Mutating a nanobody against a HigB family toxin from Duganella

The surface covered by this nanobody lay near the N-terminus of a type II toxin-antitoxin HigB family toxin from Duganella. It was mostly helical, with a short piece of strand, and mixed aliphatic side chains with charged and polar ones.

Target sequence, possibly one domain of the protein: MRLVSLKVLKDFCSRRPDASGSVRQWAQRIDSITPGNFSELRSFFGSVDHISPFTVFNLGGNKFRLIATVHYASGAVFIRWMLTHAEYDKWTRRYLQGKIKK

Starting nanobody (VHH): QVQLQESGGGLVQPGGSLRLSCAASGTGFDDFWMGWYRQAPGKERELVASIFAKDDTTYAESVEGRFTISRDNVKNTLYLQMNSLKPEDTAMYYCRDYDTNSWGQGTQVTVSS

A model of the two together, with the target as the first chain:
């Protein structure tokens, strides 16, 4: 699938160099696959959640969360946030409050 | 948009060396993730080497130890140093920018006695 907004990953890897290897492995896997739906996408990863309209990936053995919108028809993944576990806890509270722009 | 131009291909004897260059130009270029691919006649395009973030390099098993990917961020140029070339390295070589999903037109490498 085509990755959109790699700047999000660049900025995160700059502040968290320890994430670089797991981000690379995730990015390489996404680049190599063409799933037609969420069920197929999930089959390529050990842990993936759907939180409408977002797809949430676990990276680095639960240390990191990547939040994207996946467009299966066009084959594109729009990277929205790259977060630590603690940042993701804050993000989920804001999501439930309706404060996250879709 | 981003434009990529490969150069440095040619005819070389087995055991020889070549250095490929990929000059990047245009707006929106980000040097975060770039790579070299190759395609031999009748084969699928395959990854040869990539560079991710600052210096996280990946190599195909068939080229590891012989090829070196590097870049010059001042010149916005990606390089592939190819040493100990073999006839099986004969292919069209392509540069890729992953952020824009842009490809160059390719440069031919031919290794023959």
């Amino acid at each position: 699938m085509r990755l959109v907004s790699l700047k999000v990953l660049k900025d995160f890897c700059s502040r968290r160099p320890d994430a670089s290897g797991s981000v690379r492995q995730w990015a390489q896997r996404i680049d190599s696959i063409t799933p037609g739906n969420f069920s197929e996408l999930r089959s390529f990863f050990g842990s993936v959640d759907h939180i409408s309209p977002f797809t949430v990936f676990n990276l680095g053995g639960n240390k990191f969360r990547l939040i994207a919108t996946v467009h299966y028809a066009s084959g594109a993944v729009f990277i929205r946030w790259m977060l630590t576990h603690a940042e993701y806890d804050k993000w989920t509270r804001r999501y439930l409050q309706g404060k996250i722009k879709k | 948009q981003v434009q990529l131009q490969e150069s440095g291909g040619g005819l070389v004897q087995p055991g020889g060396s070549l250095r490929l260059s990929c000059a990047a130009s245009g707006t929106g270029f980000d040097d975060f993730w770039m790579g070299w691919y190759r395609q031999a006649p009748g084969k699928e395009r395959e990854l040869v080497a990539s560079i991710f973030a600052k210096d996280d390099t990946t190599y195909a098993e068939s080229v590891e130890g012989r090829f070196t990917i590097s870049r010059d961020n001042v010149k916005n140029t990606l390089y592939l140093q190819m040493n100990s070339l073999k006839p099986e390295d004969t292919a069209m070589y392509y540069c890729r920018d992953y952020d824009t999903n842009s490809w160059g037109q390719g440069t031919q490498v031919t290794v023959s006695s």

Numbering is sequential along each chain and follows no antibody scheme. Every structure and every effect on binding described here came from computation, with no experiment behind it.

In the starting model, the binder's CDR1 lay against target Leu9, Lys10, Ala27 and Gln28, CDR2 against Val23 and Arg24, and CDR3 against Leu6 and Asp31. Both chains had an Asp31, so I specify which is meant. Each trial was built on and compared with the reference, meaning the best design up to that point. All mutations were in the binder.

Trial 1. The interface after Phe32Leu/Asn101Asp was predicted to be far less stable. Phe32 in CDR1 had packed against target Leu9 and Lys10, while Asn101 in CDR3 only grazed target Arg2. The variant could not be placed reliably, leaving no new contacts to inspect. Leucine may have been too small to replace the ring, but the pair could not be separated, and neither mutation was kept.

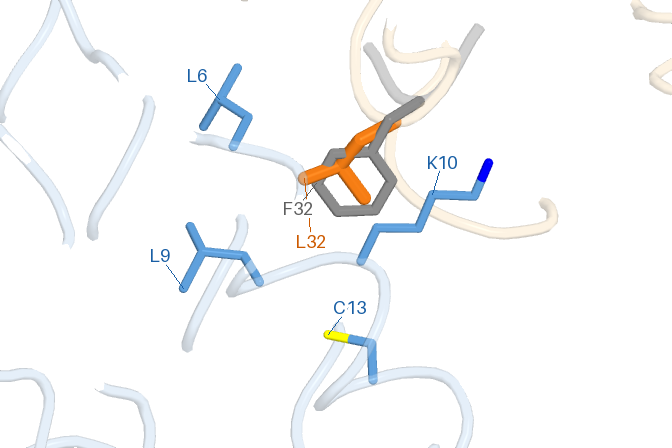
Phe32Leu near target Leu6, Leu9, Lys10 and Cys13, with the old side chain gray, the new one orange and target residues blue. The close-ups each come from a single predicted structure, whose polar contacts are dashed; a bond that most other predictions lack is treated as absent in the text.

Trial 2. The Asp31Tyr variant showed better predicted binding and became the reference. The binder's Asp31, in CDR1, had formed a salt bridge with target Lys10, whereas the tyrosine made no lasting contact with the target. That bridge was apparently dispensable, perhaps because binder Asp30 already paired with the same lysine. The contacts did not explain the gain itself.

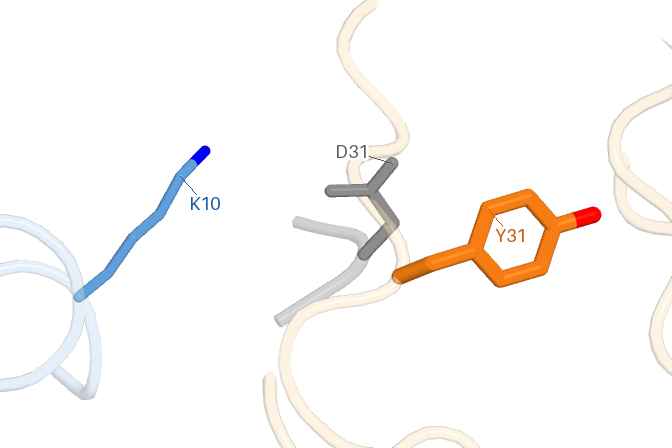
Asp31Tyr in the binder, with target Lys10.

Trial 3. Carrying Asp30Phe/Asp99Phe, the binder was predicted to bind far worse than the reference. Asp30 in CDR1 had both packed against target Lys10 and formed a salt bridge with it, and Asp99 in CDR3 had rested on target Leu6. No trustworthy complex emerged. Removing the remaining acidic partner of Lys10 was one possible cause, and fitting in two bulky rings was another.

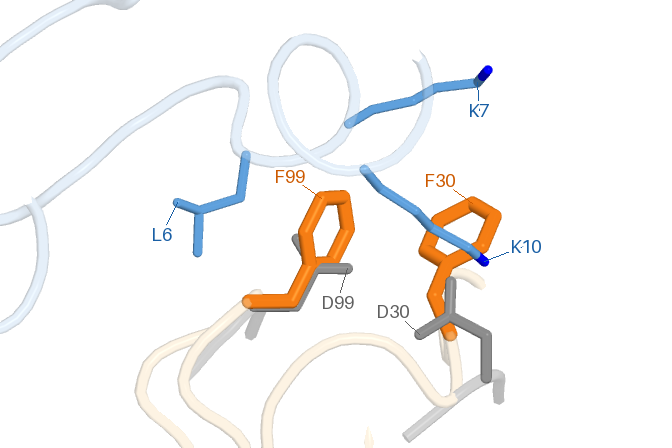
Asp99Phe and Asp30Phe beside target Leu6, Lys7 and Lys10.

Trial 4. The modelled interface after Ser50Asn was less stable, so the serine stayed. Both the old and new side chains at this CDR2 position hydrogen-bonded to target Gln28, and the contacts therefore did not account for the loss. The larger amide may simply have fitted less comfortably than a small hydroxyl.

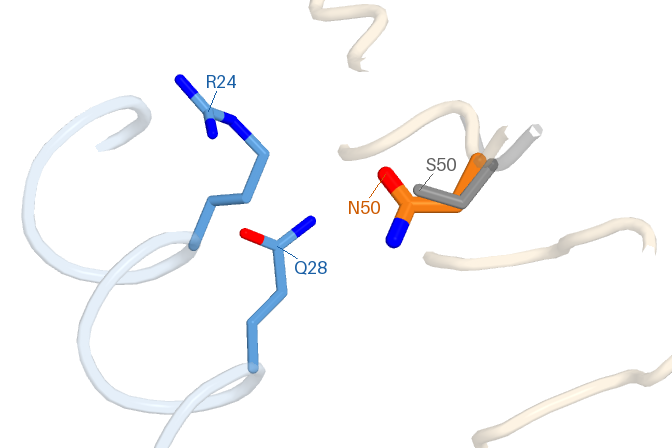
Ser50Asn with target Arg24 and Gln28.

Trial 5. The Phe32Leu/Asp56Asn variant showed much poorer computed binding and was dropped. In the reference, Phe32 covered target Leu6, Leu9 and Lys10, and Asp56 in CDR2 lay against target Arg24 in a salt bridge. Asparagine preserved the shape of aspartate but removed its charge. The binding mode became uncertain, as in the earlier trial with Phe32Leu, though either mutation could have been responsible here.

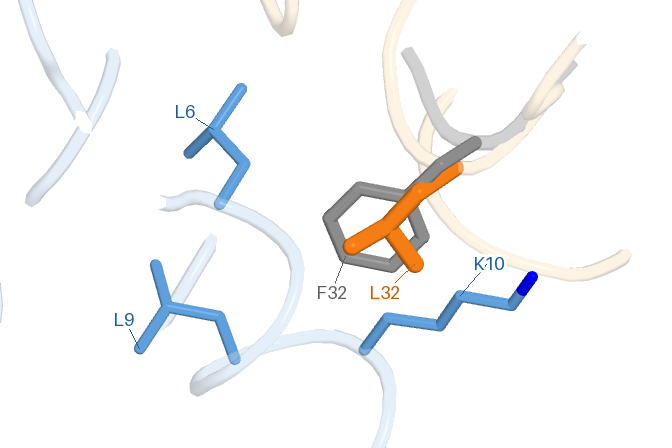
Phe32Leu facing target Leu6, Leu9 and Lys10.

Trial 6. Carrying Ala53Gly/Asp99Ser, the binder was expected to bind better than the reference, and both mutations were carried forward. Ala53 in CDR2 had just reached target Ser20, while glycine made no consistent contact. Ser99 only brushed target Leu6, on which the aspartate had packed. Elsewhere, binder Asp30 traded its salt bridge with target Lys10 for a backbone hydrogen bond. These thinner contacts did not explain the improvement, and neither mutation could be credited alone.

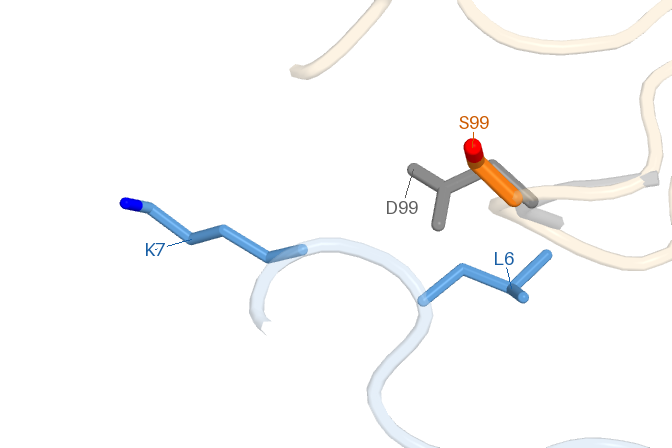
Asp99Ser next to target Leu6 and Lys7.

Trial 7. The interface after Tyr31Asp/Ser99Trp was predicted to be more stable, making this the new reference. Binder position 31 returned to aspartate and still had no steady partner. Trp99, however, spread across target Leu6, Lys7 and Lys10, where serine had hardly reached the leucine. Binder Asp30 recovered its salt bridge to Lys10 in place of the backbone bond, and binder Ser50 regained a hydrogen bond to target Gln28. A broad indole suits leucine and the aliphatic stems of lysines, so it plausibly helped, although it was not tested alone.

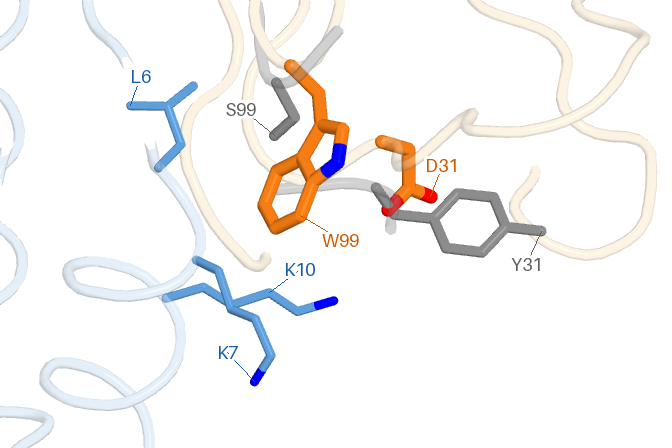
Ser99Trp and Tyr31Asp with target Leu6, Lys7 and Lys10.

Trial 8. The Ser50Glu/Arg96Asn variant showed far poorer predicted binding and was discarded. Ser50 had hydrogen-bonded to target Gln28, and Arg96 in CDR3 had formed a salt bridge with the target's Asp31. The model no longer settled on a dependable arrangement. A short, neutral asparagine could not replace that ion pair, and glutamate may have crowded position 50, so there were two credible causes.

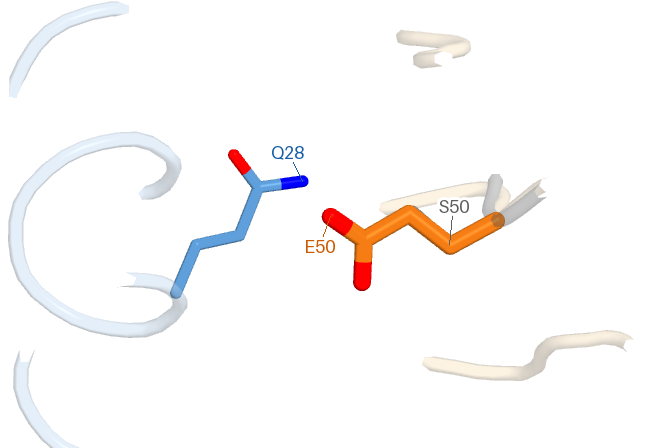
Ser50Glu near target Gln28, with the variant laid onto the earlier design's pose.

Trial 9. Carrying Asp56Thr/Tyr98Gly, the binder was computed to bind far worse than the reference, and its position on the target became unclear. Asp56 had supplied the countercharge to target Arg24, while Tyr98 in CDR3 had packed against the target's Asp31. The pair removed both a charge and a ring, and glycine may also have loosened the loop. Neither was retained.

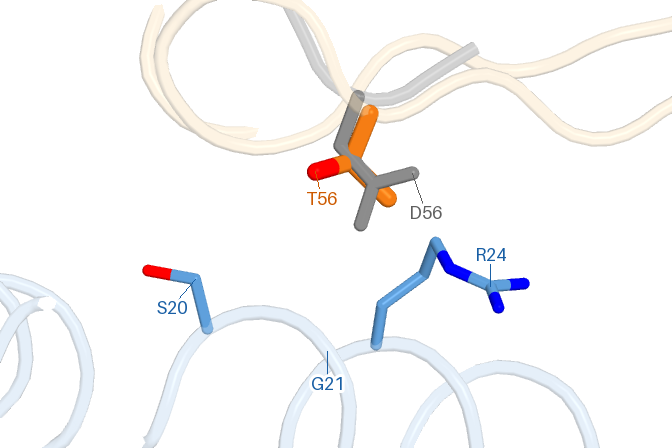
Asp56Thr beside target Ser20, Gly21 and Arg24.

Trial 10. The interface after Asp56Thr alone was less stable in the prediction, so aspartate stayed. Threonine still packed against target Arg24 but could not form the salt bridge. Binder Thr58 picked up a hydrogen bond to Arg24, while both it and Ser50 lost theirs to target Gln28. The charge at position 56 thus seemed to help hold the neighbouring polar contacts in place. This loss was milder than in trial 9, suggesting that Tyr98Gly had added to the damage there.

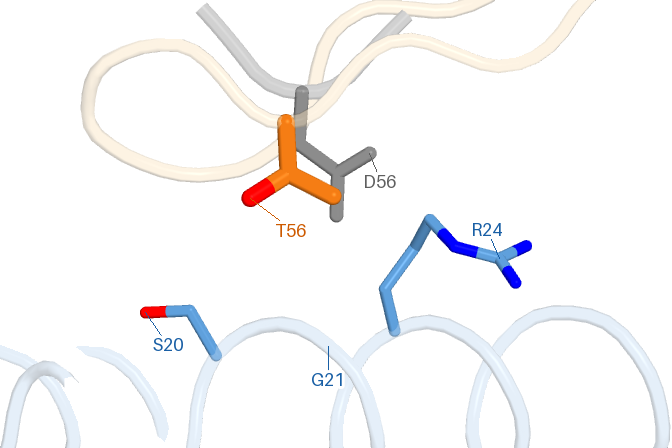
Asp56Thr as a single mutation, with target Ser20, Gly21 and Arg24.

Trial 11. The Trp33Tyr/Thr58Asp variant showed much weaker predicted binding and was not kept. Trp33 in CDR1 had reached across target Leu3, Leu6, Ala27, Gln28 and Asp31, and Thr58 in CDR2 had packed against Gln28 and hydrogen-bonded to it. No reliable placement was found. Tyrosine may have left part of that wide patch uncovered, or aspartate may have been a poor substitute for threonine's hydroxyl and methyl.

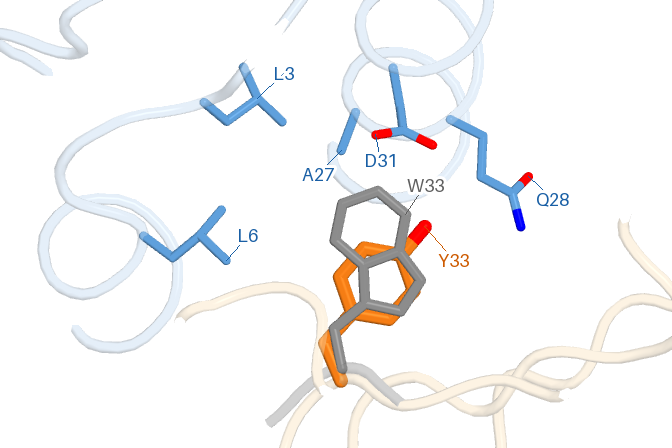
Trp33Tyr among target Leu3, Leu6, Ala27, Gln28 and Asp31, with the variant superposed on the earlier design's pose.

Trial 12. Carrying Phe32Arg/Phe52Tyr, the binder was predicted to bind far worse than the reference, which stood. Phe32 had sat on target Leu9 and Lys10, and Phe52 in CDR2 on target Val23 and Arg24. The variant's docking was too uncertain to interpret. Arginine would have brought a positive charge beside a leucine and a lysine, and tyrosine a hydroxyl into a partly nonpolar contact, either of which could have been costly.

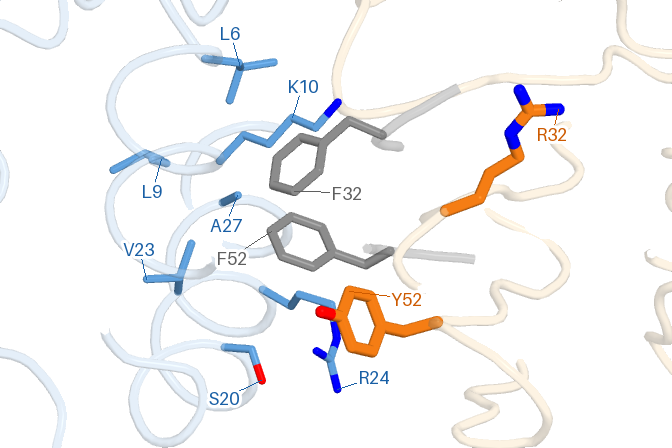
Phe52Tyr and Phe32Arg with target Leu9, Lys10, Val23, Arg24 and their neighbours.

Trial 13. The computed interface after Tyr98Arg was far less stable, and the mutation was rejected. Tyr98 had packed against the target's Asp31, so arginine might have seemed a natural partner, yet it gave no convincing bound structure. Binder Arg96 already paired with that aspartate. I inferred that position 98 contributed through the shape and packing of its ring, which a second positive charge could not replace.

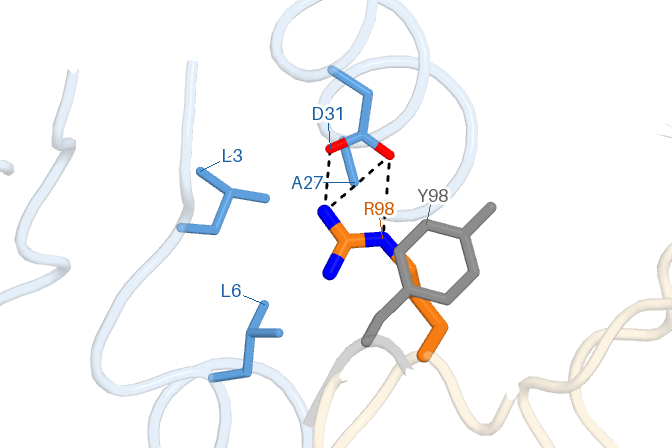
Tyr98Arg near target Leu3, Leu6, Ala27 and Asp31.

Trial 14. The Arg96Lys variant showed poorer modelled binding, so arginine stayed. Lysine preserved the salt bridge to the target's Asp31, and binder Asn101 even gained packing against target Arg2. No lost contact explained the result. Arginine's flat guanidinium can engage a carboxylate with better geometry than a lysine amine, which may have mattered here.

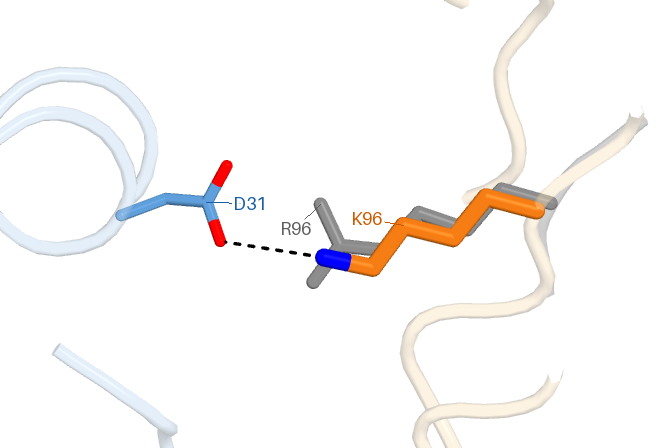
Arg96Lys opposite target Asp31.

Trial 15. Carrying Tyr98Pro/Asn101Arg, the binder was expected to bind far worse than the reference, and neither mutation survived. Tyr98 had leaned on the target's Asp31, and Asn101 had made only glancing contact with target Arg2. The bound orientation was now unresolved. Losing the aromatic ring fitted the earlier results at position 98, but proline's backbone constraint or repulsion between the two arginines could also have contributed.

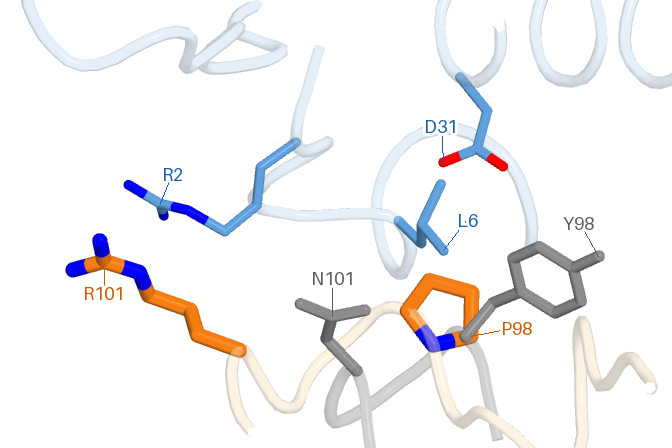
Tyr98Pro and Asn101Arg with target Arg2, Leu6 and Asp31.

Trial 16. The interface after Asp30Ser/Tyr98Arg was predicted to be much less stable, and the pair was dropped. Serine removed the charge that had paired with target Lys10, and arginine again replaced the ring on the target's Asp31. No well-defined complex resulted. Since Tyr98Arg had done the same by itself, this trial said little about position 30.

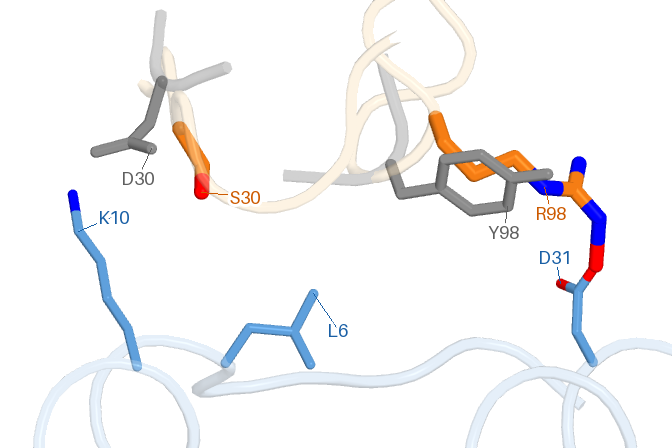
Tyr98Arg and Asp30Ser with target Leu6, Lys10 and Asp31.

Trial 17. The Asp56Gly/Trp99Leu variant showed far poorer computed binding and was set aside. Glycine offered nothing to replace the packing and salt bridge at target Arg24, and leucine had less surface than tryptophan to lay over target Leu6, Lys7 and Lys10. The model could not locate the binder with confidence. Trp99Leu could not be blamed alone, especially as a small serine had been tolerated there.

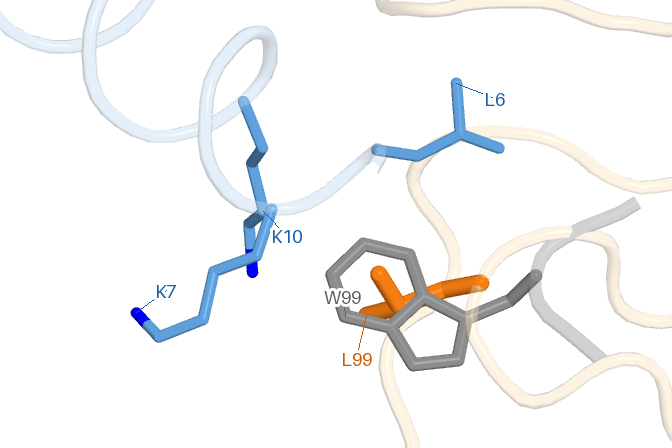
Trp99Leu against target Leu6, Lys7 and Lys10.

Trial 18. Carrying Asp56Trp, the binder was predicted to bind far worse than the reference, so aspartate was retained. The close pairing with target Arg24 gave way to an uncertain binding mode. Tryptophan can stack on arginine, but it fared worse here than threonine had. That suggested a site favoring a compact side chain as well as a negative charge.

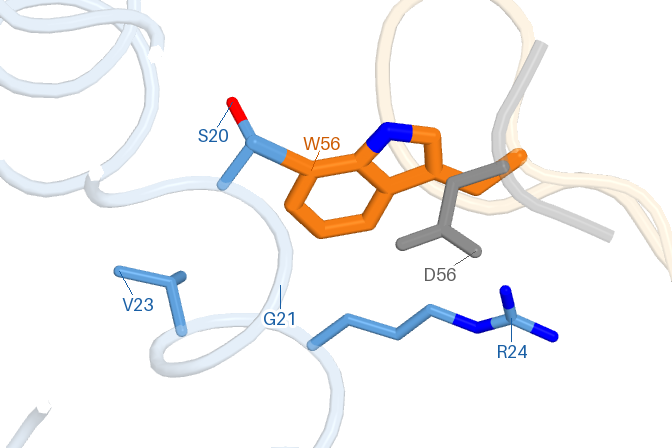
Asp56Trp beside target Ser20, Gly21, Val23 and Arg24.

Trial 19. The modelled interface after Thr58Ala/Trp99Asp was far less stable, and the reference was unchanged. Ala58 merely skimmed target Arg24 and Gln28, without threonine's hydrogen bond and packing at the glutamine. Asp99 scarcely reached target Leu6 and gave up tryptophan's contacts with Lys7 and Lys10, despite its complementary charge. Both losses probably contributed, in unknown proportions.

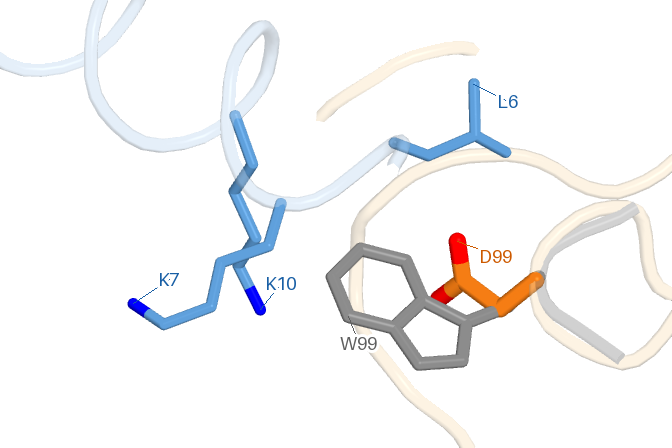
Trp99Asp with target Leu6, Lys7 and Lys10.

The best design overall came from trial 7. It differed from the start only by Ala53Gly/Asp99Trp, since binder position 31 had reverted. Its predicted binding was far better than that of the start, with a confidently modelled interface.

Final sequence: QVQLQESGGGLVQPGGSLRLSCAASGTGFDDFWMGWYRQAPGKERELVASIFGKDDTTYAESVEGRFTISRDNVKNTLYLQMNSLKPEDTAMYYCRDYWTNSWGQGTQVTVSS

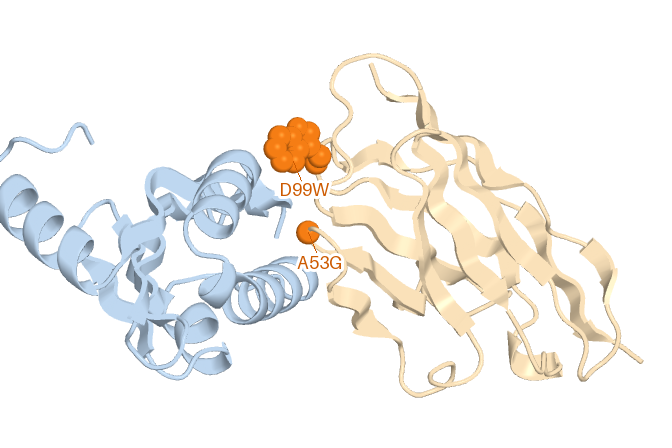
The whole final complex, with the target pale blue, the binder pale orange and side chains that differ from the start as orange spheres.

Taken together, the predictions favored broad aromatic coverage of this surface, supported by well-placed charges. Single mutations gave the clearest case for a compact acid at binder position 56 facing target Arg24, arginine at 96 and tyrosine at 98 against target Asp31, and a small serine at 50 beside target Gln28.

The best model also placed binder Trp33 over target Leu3, Leu6, Ala27, Gln28 and Asp31, Phe32 on Leu9 and Lys10, Phe52 on Val23 and Arg24, and Trp99 across Leu6, Lys7 and Lys10. Binder Asp30 paired with target Lys10, and Thr58 hydrogen-bonded to Gln28. These positions, like 53, were only ever mutated in pairs, so their individual importance was less certain. Binder position 31 accepted either aspartate or tyrosine.

The predictions argued against neutralizing or enlarging position 56, lengthening position 50, replacing Arg96 even with lysine, and, more tentatively, shrinking the aromatic side chains. They also discouraged giving up ring packing for an apparently matching charge, as Tyr98Arg did.